# A nanobody against a KEOPS complex subunit

The target is a KEOPS complex subunit from the TACK group.

Target sequence: MITANIKISTPNKATSKSLVASVQPDNLNMKGLKVKGQALDHSASFSLEFGGKIETFIFTLDDLLRCLQAAKETLEKVSN

Starting nanobody, numbered sequentially along its chain: QVQLVETGGGLVQAGGSLRLSCATSGFDIGDYFNGWYRQAPGKERELVASIQRLDVKVYADSVKGRFTISRDNAKNTISLEMNSLKPDDTAVYYCNIRNRERRDDTNWGQGTQVTVSS

Here is the predicted structure of the unmutated complex.
């Protein structure tokens, strides 16, 4: 069992909620990865659990991070 | 063409510290998977630490709390700070860099030997 925690800085809770929403299970093609998101006032926190090999996890994690990075960049442009 | 050069290995006593560096050329490392692996004689190569986009870091359980990975995008350098070294950390250490388009493409350096004596 592989576990990881991700914390992404955000300017406010609304942005945090939008980031958490961006990683809906139906939008992820990541079998074997459990993602729980929590929106906080100045960060979005994600808890990950993965039952596969570390190399597969790193590949799967990169897919998740690409989605989060794209969402964060979009939200920051429209907020200012 | 990607080039990777590992430096900073050596012989140290148990409890000592080393800092490994991986100098890279041929691409911008900021959007790539960046990792350190190690291989001891007769064992499989294993992931030690990685740093990914958004500066997300992953560590092997055997090194958590002792090793720190970092990245300097201006210098195209990936570093591994190793503290509280143990004889079991003895291995050749390799850096590896991949991008999203070449997830199966592995770029390995020549490696740097780390030897920890008790």
């Amino acid at each position: 069992m592989i576990t990881a925690n991700i914390k992404i800085s955000t300017p406010n809770k609304a942005t945090s909620k939008s980031l958490v929403a961006s990683v809906q299970p139906d939008n992820l093609n990541m079998k074997g990865l459990k993602v729980k998101g929590q929106a906080l006032d100045h960060s979005a926190s994600f808890s990950l659990e993965f039952g596969g090999k570390i190399e597969t996890f790193i590949f799967t994690l990169d897919d998740l991070l690409r989605c989060l990075q794209a969402a964060k960049e979009t939200l920051e442009k429209v907020s200012n | 063409q990607v080039q990777l050069v590992e430096t900073g290995g050596g012989l140290v006593q148990a409890g000592g510290s080393l800092r490994l560096s991986c100098a890279t050329s041929g691409f911008d490392i900021g959007d790539y998977f960046n990792g350190w692996y190690r291989q001891a004689p007769g064992k499989e190569r294993e992931l030690v630490a990685s740093i990914q986009r958004l500066d997300v870091k992953v560590y092997a359980d055997s090194v958590k709390g002792r090793f720190t990975i970092s990245r300097d995008n201006a210098k195209n350098t990936i570093s591994l700070e190793m503290n509280s070294l143990k004889p079991d950390d003895t291995a050749v250490y390799y850096c590896n860099i991949r991008n999203r388009e070449r997830r199966d493409d592995t770029n390995w350096g020549q490696g740097t030997q780390v030897t920890v004596s008790s």

All structures and binding outcomes here are computer predictions, not measurements.

## The CDR2 tip and CDR3

Trial 1 changes the binder's arginine 53 to asparagine, leucine 54 to isoleucine and arginine 103 to tyrosine. The result is expected to be a much weaker binder than the starting design, which remains the incumbent, the best so far. The mutations remove salt bridges from Arg53 to target Asp62 and from Arg103 to target Asp63, and reshape a side chain touching target Ile8 and Gln69. The variant cannot be placed reliably, so its contacts are unknown.

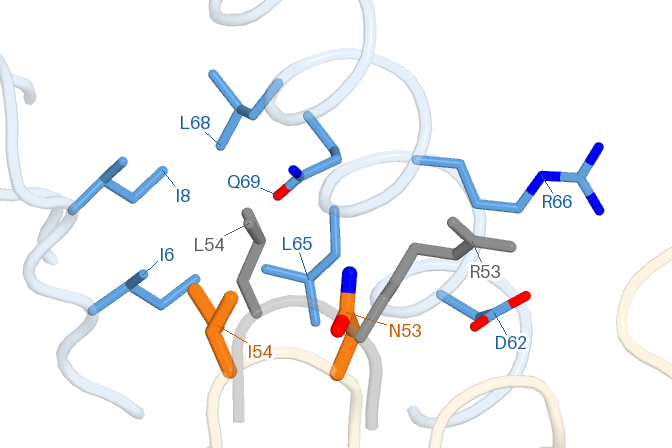
Arginine 53 to asparagine and leucine 54 to isoleucine, with old side chains gray, new ones orange and target residues, including Ile8, Asp62 and Gln69, blue. The close-ups each come from a single predicted structure, whose polar contacts are dashed; only those that persist from model to model count as bonds in the text.

Trial 2 takes arginine 103 to tyrosine alone, and the predicted effect is neutral, leaving the incumbent in place. Tyrosine gives up target Phe59 and Asp63, but binder Arg100 takes over both, which may offset the loss.

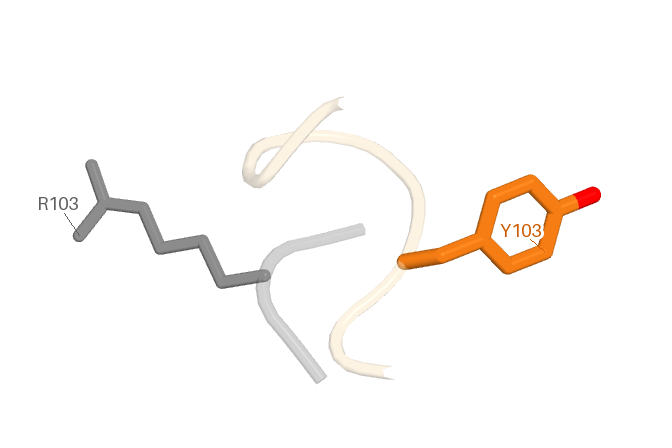
Arginine 103 to tyrosine, with the old binder overlaid on the new pose and no target residue near enough to draw.

Trial 3, arginine 103 to isoleucine, also leaves predicted binding about level and is not kept. Isoleucine still touches target Phe59, while binder Arg100 again pairs with target Asp63. The charge at 103 seems dispensable when a neighbour can stand in.

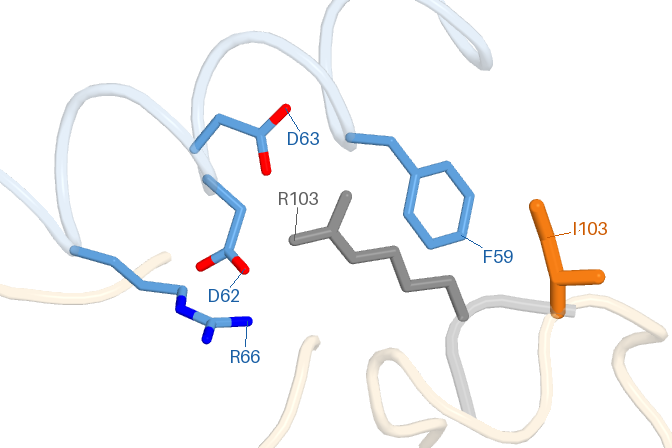
Arginine 103 to isoleucine, beside target Phe59, Asp62, Asp63 and Arg66.

## CDR2 along the target helix

In trial 4, glutamine 52 to leucine has a positive predicted effect and gives a new incumbent. Glutamine touches target Leu61 and Leu65; leucine reaches Ile58 and Asp62 as well. A nonpolar side chain probably suits this largely hydrophobic helix face better than an amide does. Nearby, binder Phe33 gains contact with target Phe59 and Asp62, and binder Arg53 trades its hydrogen bond to target Gln69 for one from its backbone to Asp62.

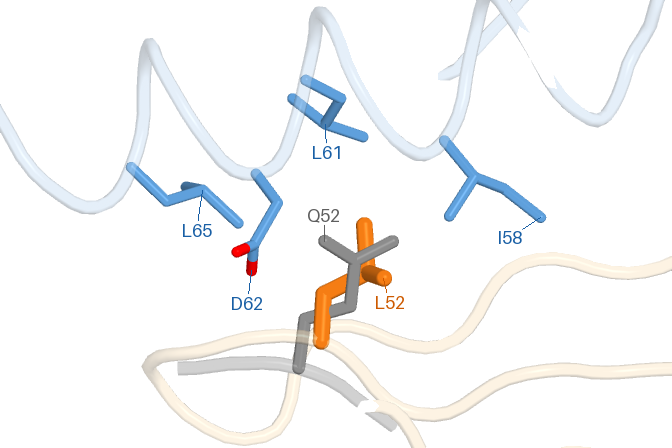
Glutamine 52 to leucine, among target Ile58, Leu61, Asp62 and Leu65.

Trial 5 combines arginine 53 to lysine, valine 56 to lysine and valine 58 to alanine. This variant is expected to be a far weaker binder and is dropped. The valines had covered target Ile6, Leu65, Phe57 and Ile58, a hydrophobic surface where added charge or lost bulk could be costly, but no dependable complex emerges to confirm this.

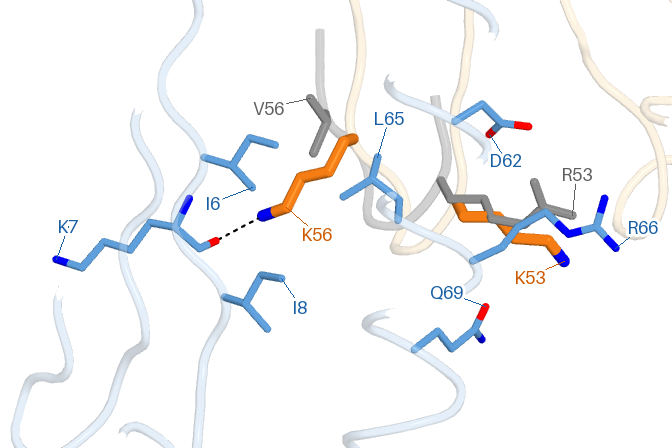
Arginine 53 to lysine and valine 56 to lysine, near target Ile6, Asp62, Leu65 and Arg66.

Trial 6 isolates arginine 53 to lysine; the predicted effect is negative, so arginine stays. Lysine preserves the backbone hydrogen bond to target Asp62 and still lies along Leu65 and Arg66. The salt bridge to Asp62 disappears, however, which may matter in this background.

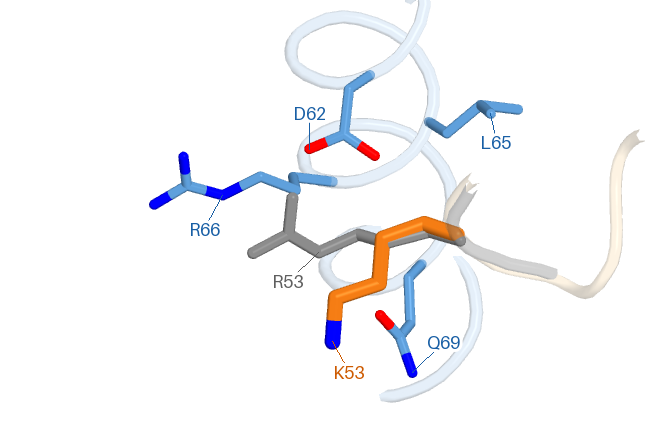
Arginine 53 to lysine, with target Asp62, Leu65, Arg66 and Gln69.

Trial 7, leucine 52 to glycine, is expected to give a much weaker binder and is discarded. Without a side chain, the position loses its hold on target Ile58, Leu61, Asp62 and Leu65, and the nanobody shifts. Leu52 therefore appears to help seat the binder on the helix.

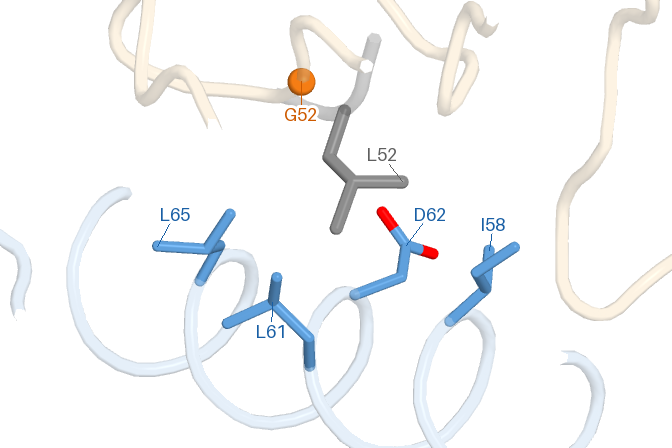
Leucine 52 to glycine, opposite target Ile58, Leu61, Asp62 and Leu65.

## CDR1 and the seam between strand and helix

Trial 8 changes phenylalanine 33 to isoleucine, leucine 54 to phenylalanine and valine 56 to threonine. The design is expected to be a stronger binder and becomes the incumbent. Each position keeps its target partners: Ile58, Phe59 and Asp62 for 33; Ile8, Leu65 and Gln69 for 54; Ile6 and Leu65 for 56. Elsewhere, binder Arg53 loses some contact with target Asp62 but regains its hydrogen bond to Gln69, binder Lys64 hydrogen-bonds to target Thr3, and binder Arg100 pairs with target Asp63. This trial alone cannot apportion the credit.

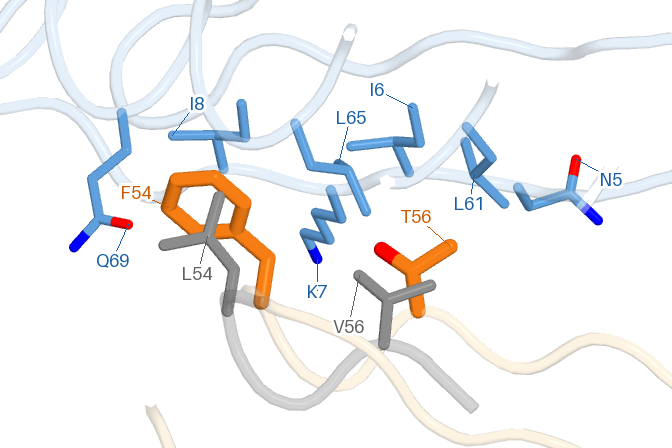
Leucine 54 to phenylalanine and valine 56 to threonine, near target Ile6, Ile8, Leu65 and Gln69.

For trial 9, threonine 56 to serine, the predicted effect is strongly negative, and the incumbent stands. Lacking threonine's methyl group, serine leaves target Ile6 and only grazes Leu65, while binder Phe54 loses target Ile8. That methyl probably helps fill the seam between strand and helix.

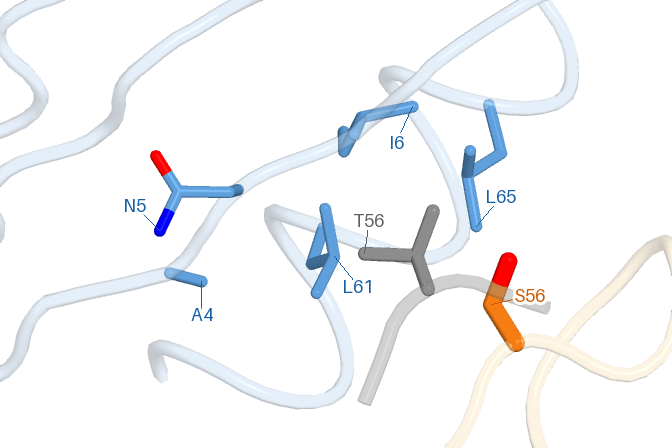
Threonine 56 to serine, beside target Ile6, Leu61 and Leu65.

Trial 10, isoleucine 33 to valine, makes little predicted difference and is not adopted. The shorter side chain keeps target Asp62 but no longer reaches Ile58 or Phe59, suggesting that those contacts add little from this position.

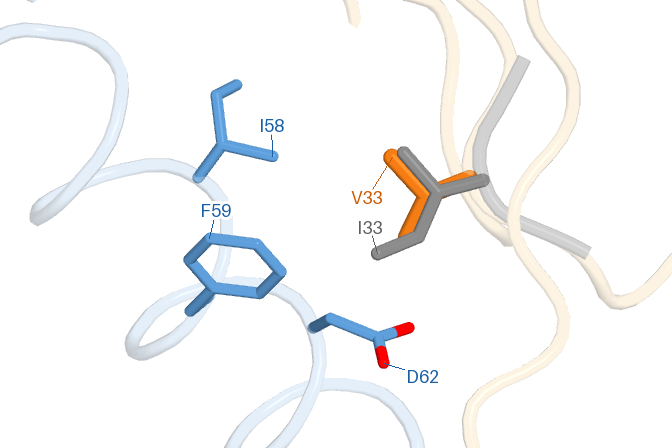
Isoleucine 33 to valine, with target Ile58, Phe59 and Asp62.

With valine 58 to isoleucine, trial 11 is expected to yield a weaker binder, so valine remains. Isoleucine retains target Ile54, Phe57 and Ile58 and adds Leu61, but binder Thr56 loses target Leu65. Extra bulk here may disturb the neighbouring fit.

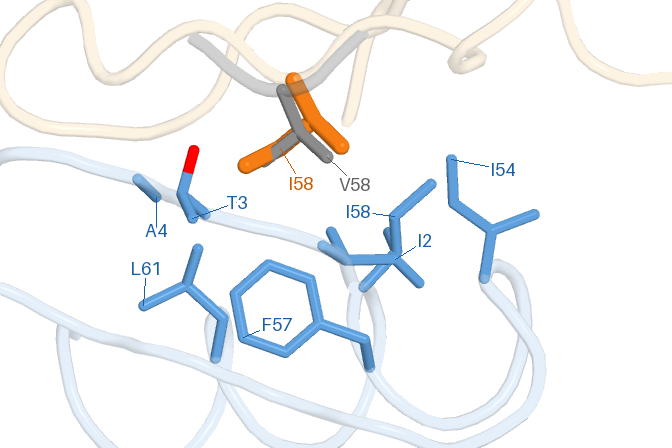
Binder valine 58 to isoleucine, among target Ile54, Phe57, Ile58 and Leu61.

Trial 12 reverts threonine 56 to valine, with a negative predicted effect, and threonine is retained. Both side chains rest against target Ile6 and Leu65, but with valine the hydrogen bond from binder Lys64 to target Thr3 is lost. Taken with the serine result, this suggests that both the methyl and the hydroxyl of threonine contribute, the latter perhaps indirectly.

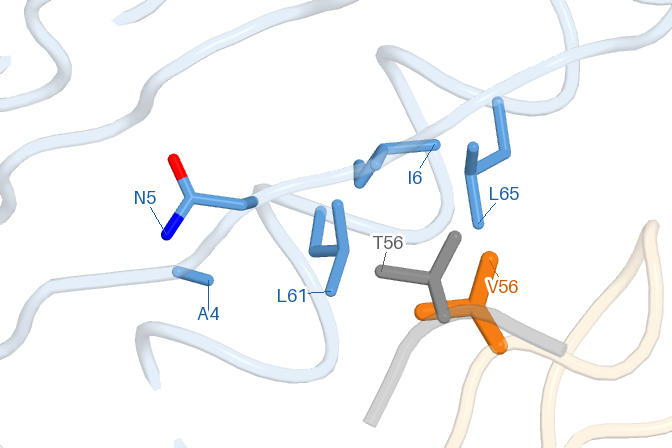
Threonine 56 to valine, near target Ala4, Asn5, Ile6 and Leu65.

## Around the charged side of the helix

Trial 13, arginine 100 to histidine, is expected to produce a stronger binder, which becomes the incumbent. Arginine pairs with target Asp63 but sits close to the like-charged target Arg66. Histidine, shorter and mostly neutral, instead leans against Arg66 and hydrogen-bonds to it. Binder Arg103 takes up the salt bridge to Asp63, and binder Leu47 gains contact with target Glu55. The likely benefit is less repulsion without leaving Asp63 unpaired.

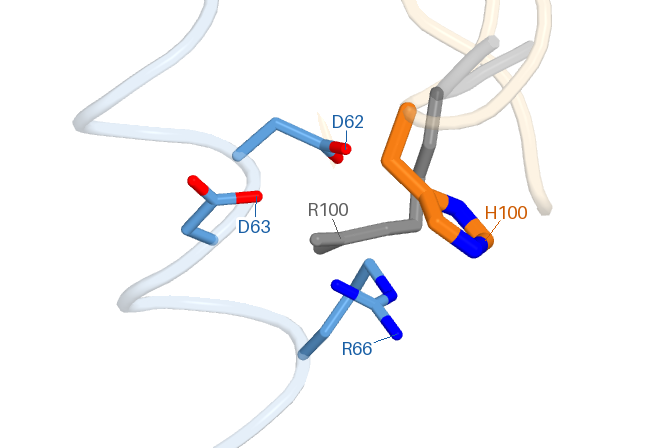
Arginine 100 to histidine, facing target Asp62, Asp63 and Arg66.

Trial 14 brings together leucine 52 to glutamate, lysine 57 to arginine and arginine 103 to lysine. The predicted effect is strongly negative, and none is kept. Glu52 loses target Leu65 and puts a negative charge beside target Asp62. Position 57 remains marginal, brushing target Ala4, while Lys103 lets go of target Phe59 and Asp63. Repulsion at 52 is a plausible cause, though it is not isolated.

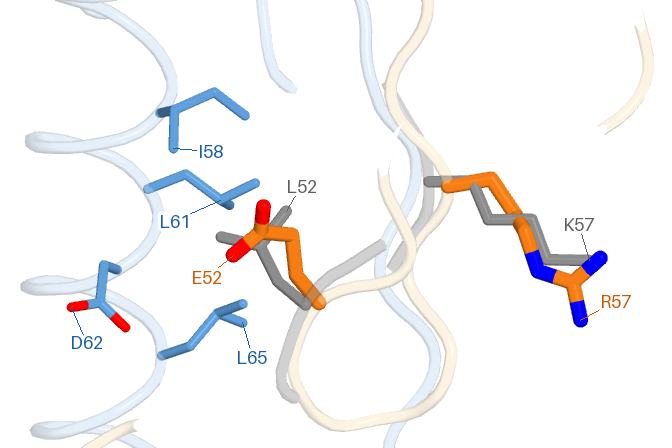
Leucine 52 to glutamate and lysine 57 to arginine, with target Ile58, Leu61, Asp62 and Leu65.

Trial 15 applies arginine 53 to lysine to the present incumbent. Predicted binding is essentially unchanged, and arginine stays. Lysine keeps target Leu65 and Arg66 but loses the Asp62 salt bridge and the Gln69 hydrogen bond. A new hydrogen bond from the backbone of binder Asp31 to target Arg66 may compensate. The contrast with trial 6 suggests that a salt bridge's worth depends on its surroundings.

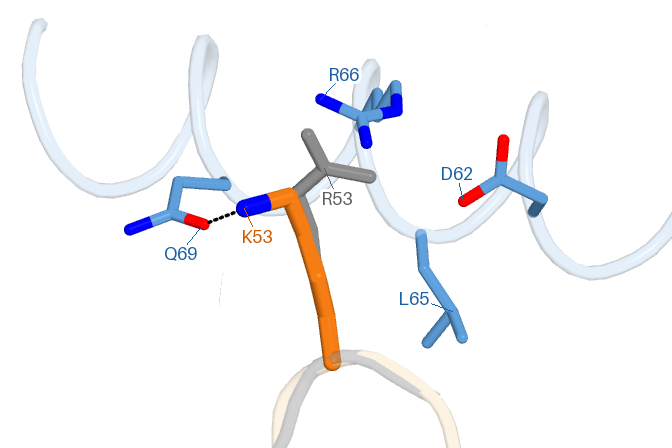
Arginine 53 to lysine, alongside target Asp62, Leu65, Arg66 and Gln69.

## Near the target's N-terminus

In trial 16, tyrosine 59 to alanine has a neutral predicted effect and is not carried forward. Either residue only skims target Ile2 and Ile54, so the ring seems to offer little to the interface.

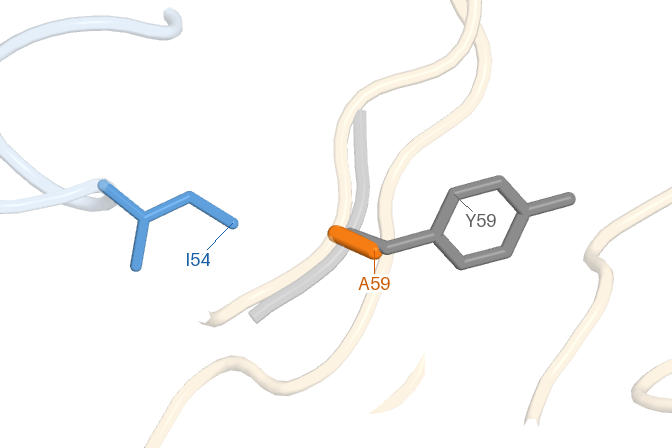
Tyrosine 59 to alanine, near target Ile54.

## The whole interface

The best design overall comes from trial 13 and is expected to be a much stronger binder than the start. It carries phenylalanine 33 to isoleucine, glutamine 52 to leucine, leucine 54 to phenylalanine, valine 56 to threonine and arginine 100 to histidine.

Final sequence: QVQLVETGGGLVQAGGSLRLSCATSGFDIGDYINGWYRQAPGKERELVASILRFDTKVYADSVKGRFTISRDNAKNTISLEMNSLKPDDTAVYYCNIRNHERRDDTNWGQGTQVTVSS

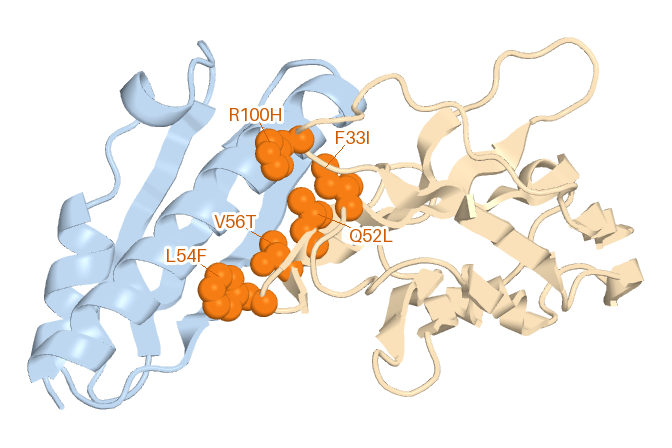
The final complex, with the target pale blue, the binder pale orange and side chains that differ from the start as orange spheres.

The predictions favor a closely fitted CDR2 over the target's hydrophobic helix face and adjoining strand: leucine at 52 against target Leu61 and Leu65, threonine at 56 against target Ile6 and Leu65, and valine at 58 against target Ile54, Phe57 and Ile58. Binder Phe54 and Ile33 extend this surface, although neither has a separately demonstrated benefit, and valine serves about as well at 33.

On the charged side, they favor histidine over arginine at binder position 100, beside target Arg66. Binder Arg53 and Arg103 complement target Asp62 and Asp63, though each is replaceable in some backgrounds. The choices to avoid are glycine and probably an acid at 52, serine or valine in place of Thr56, and the bulkier isoleucine at 58.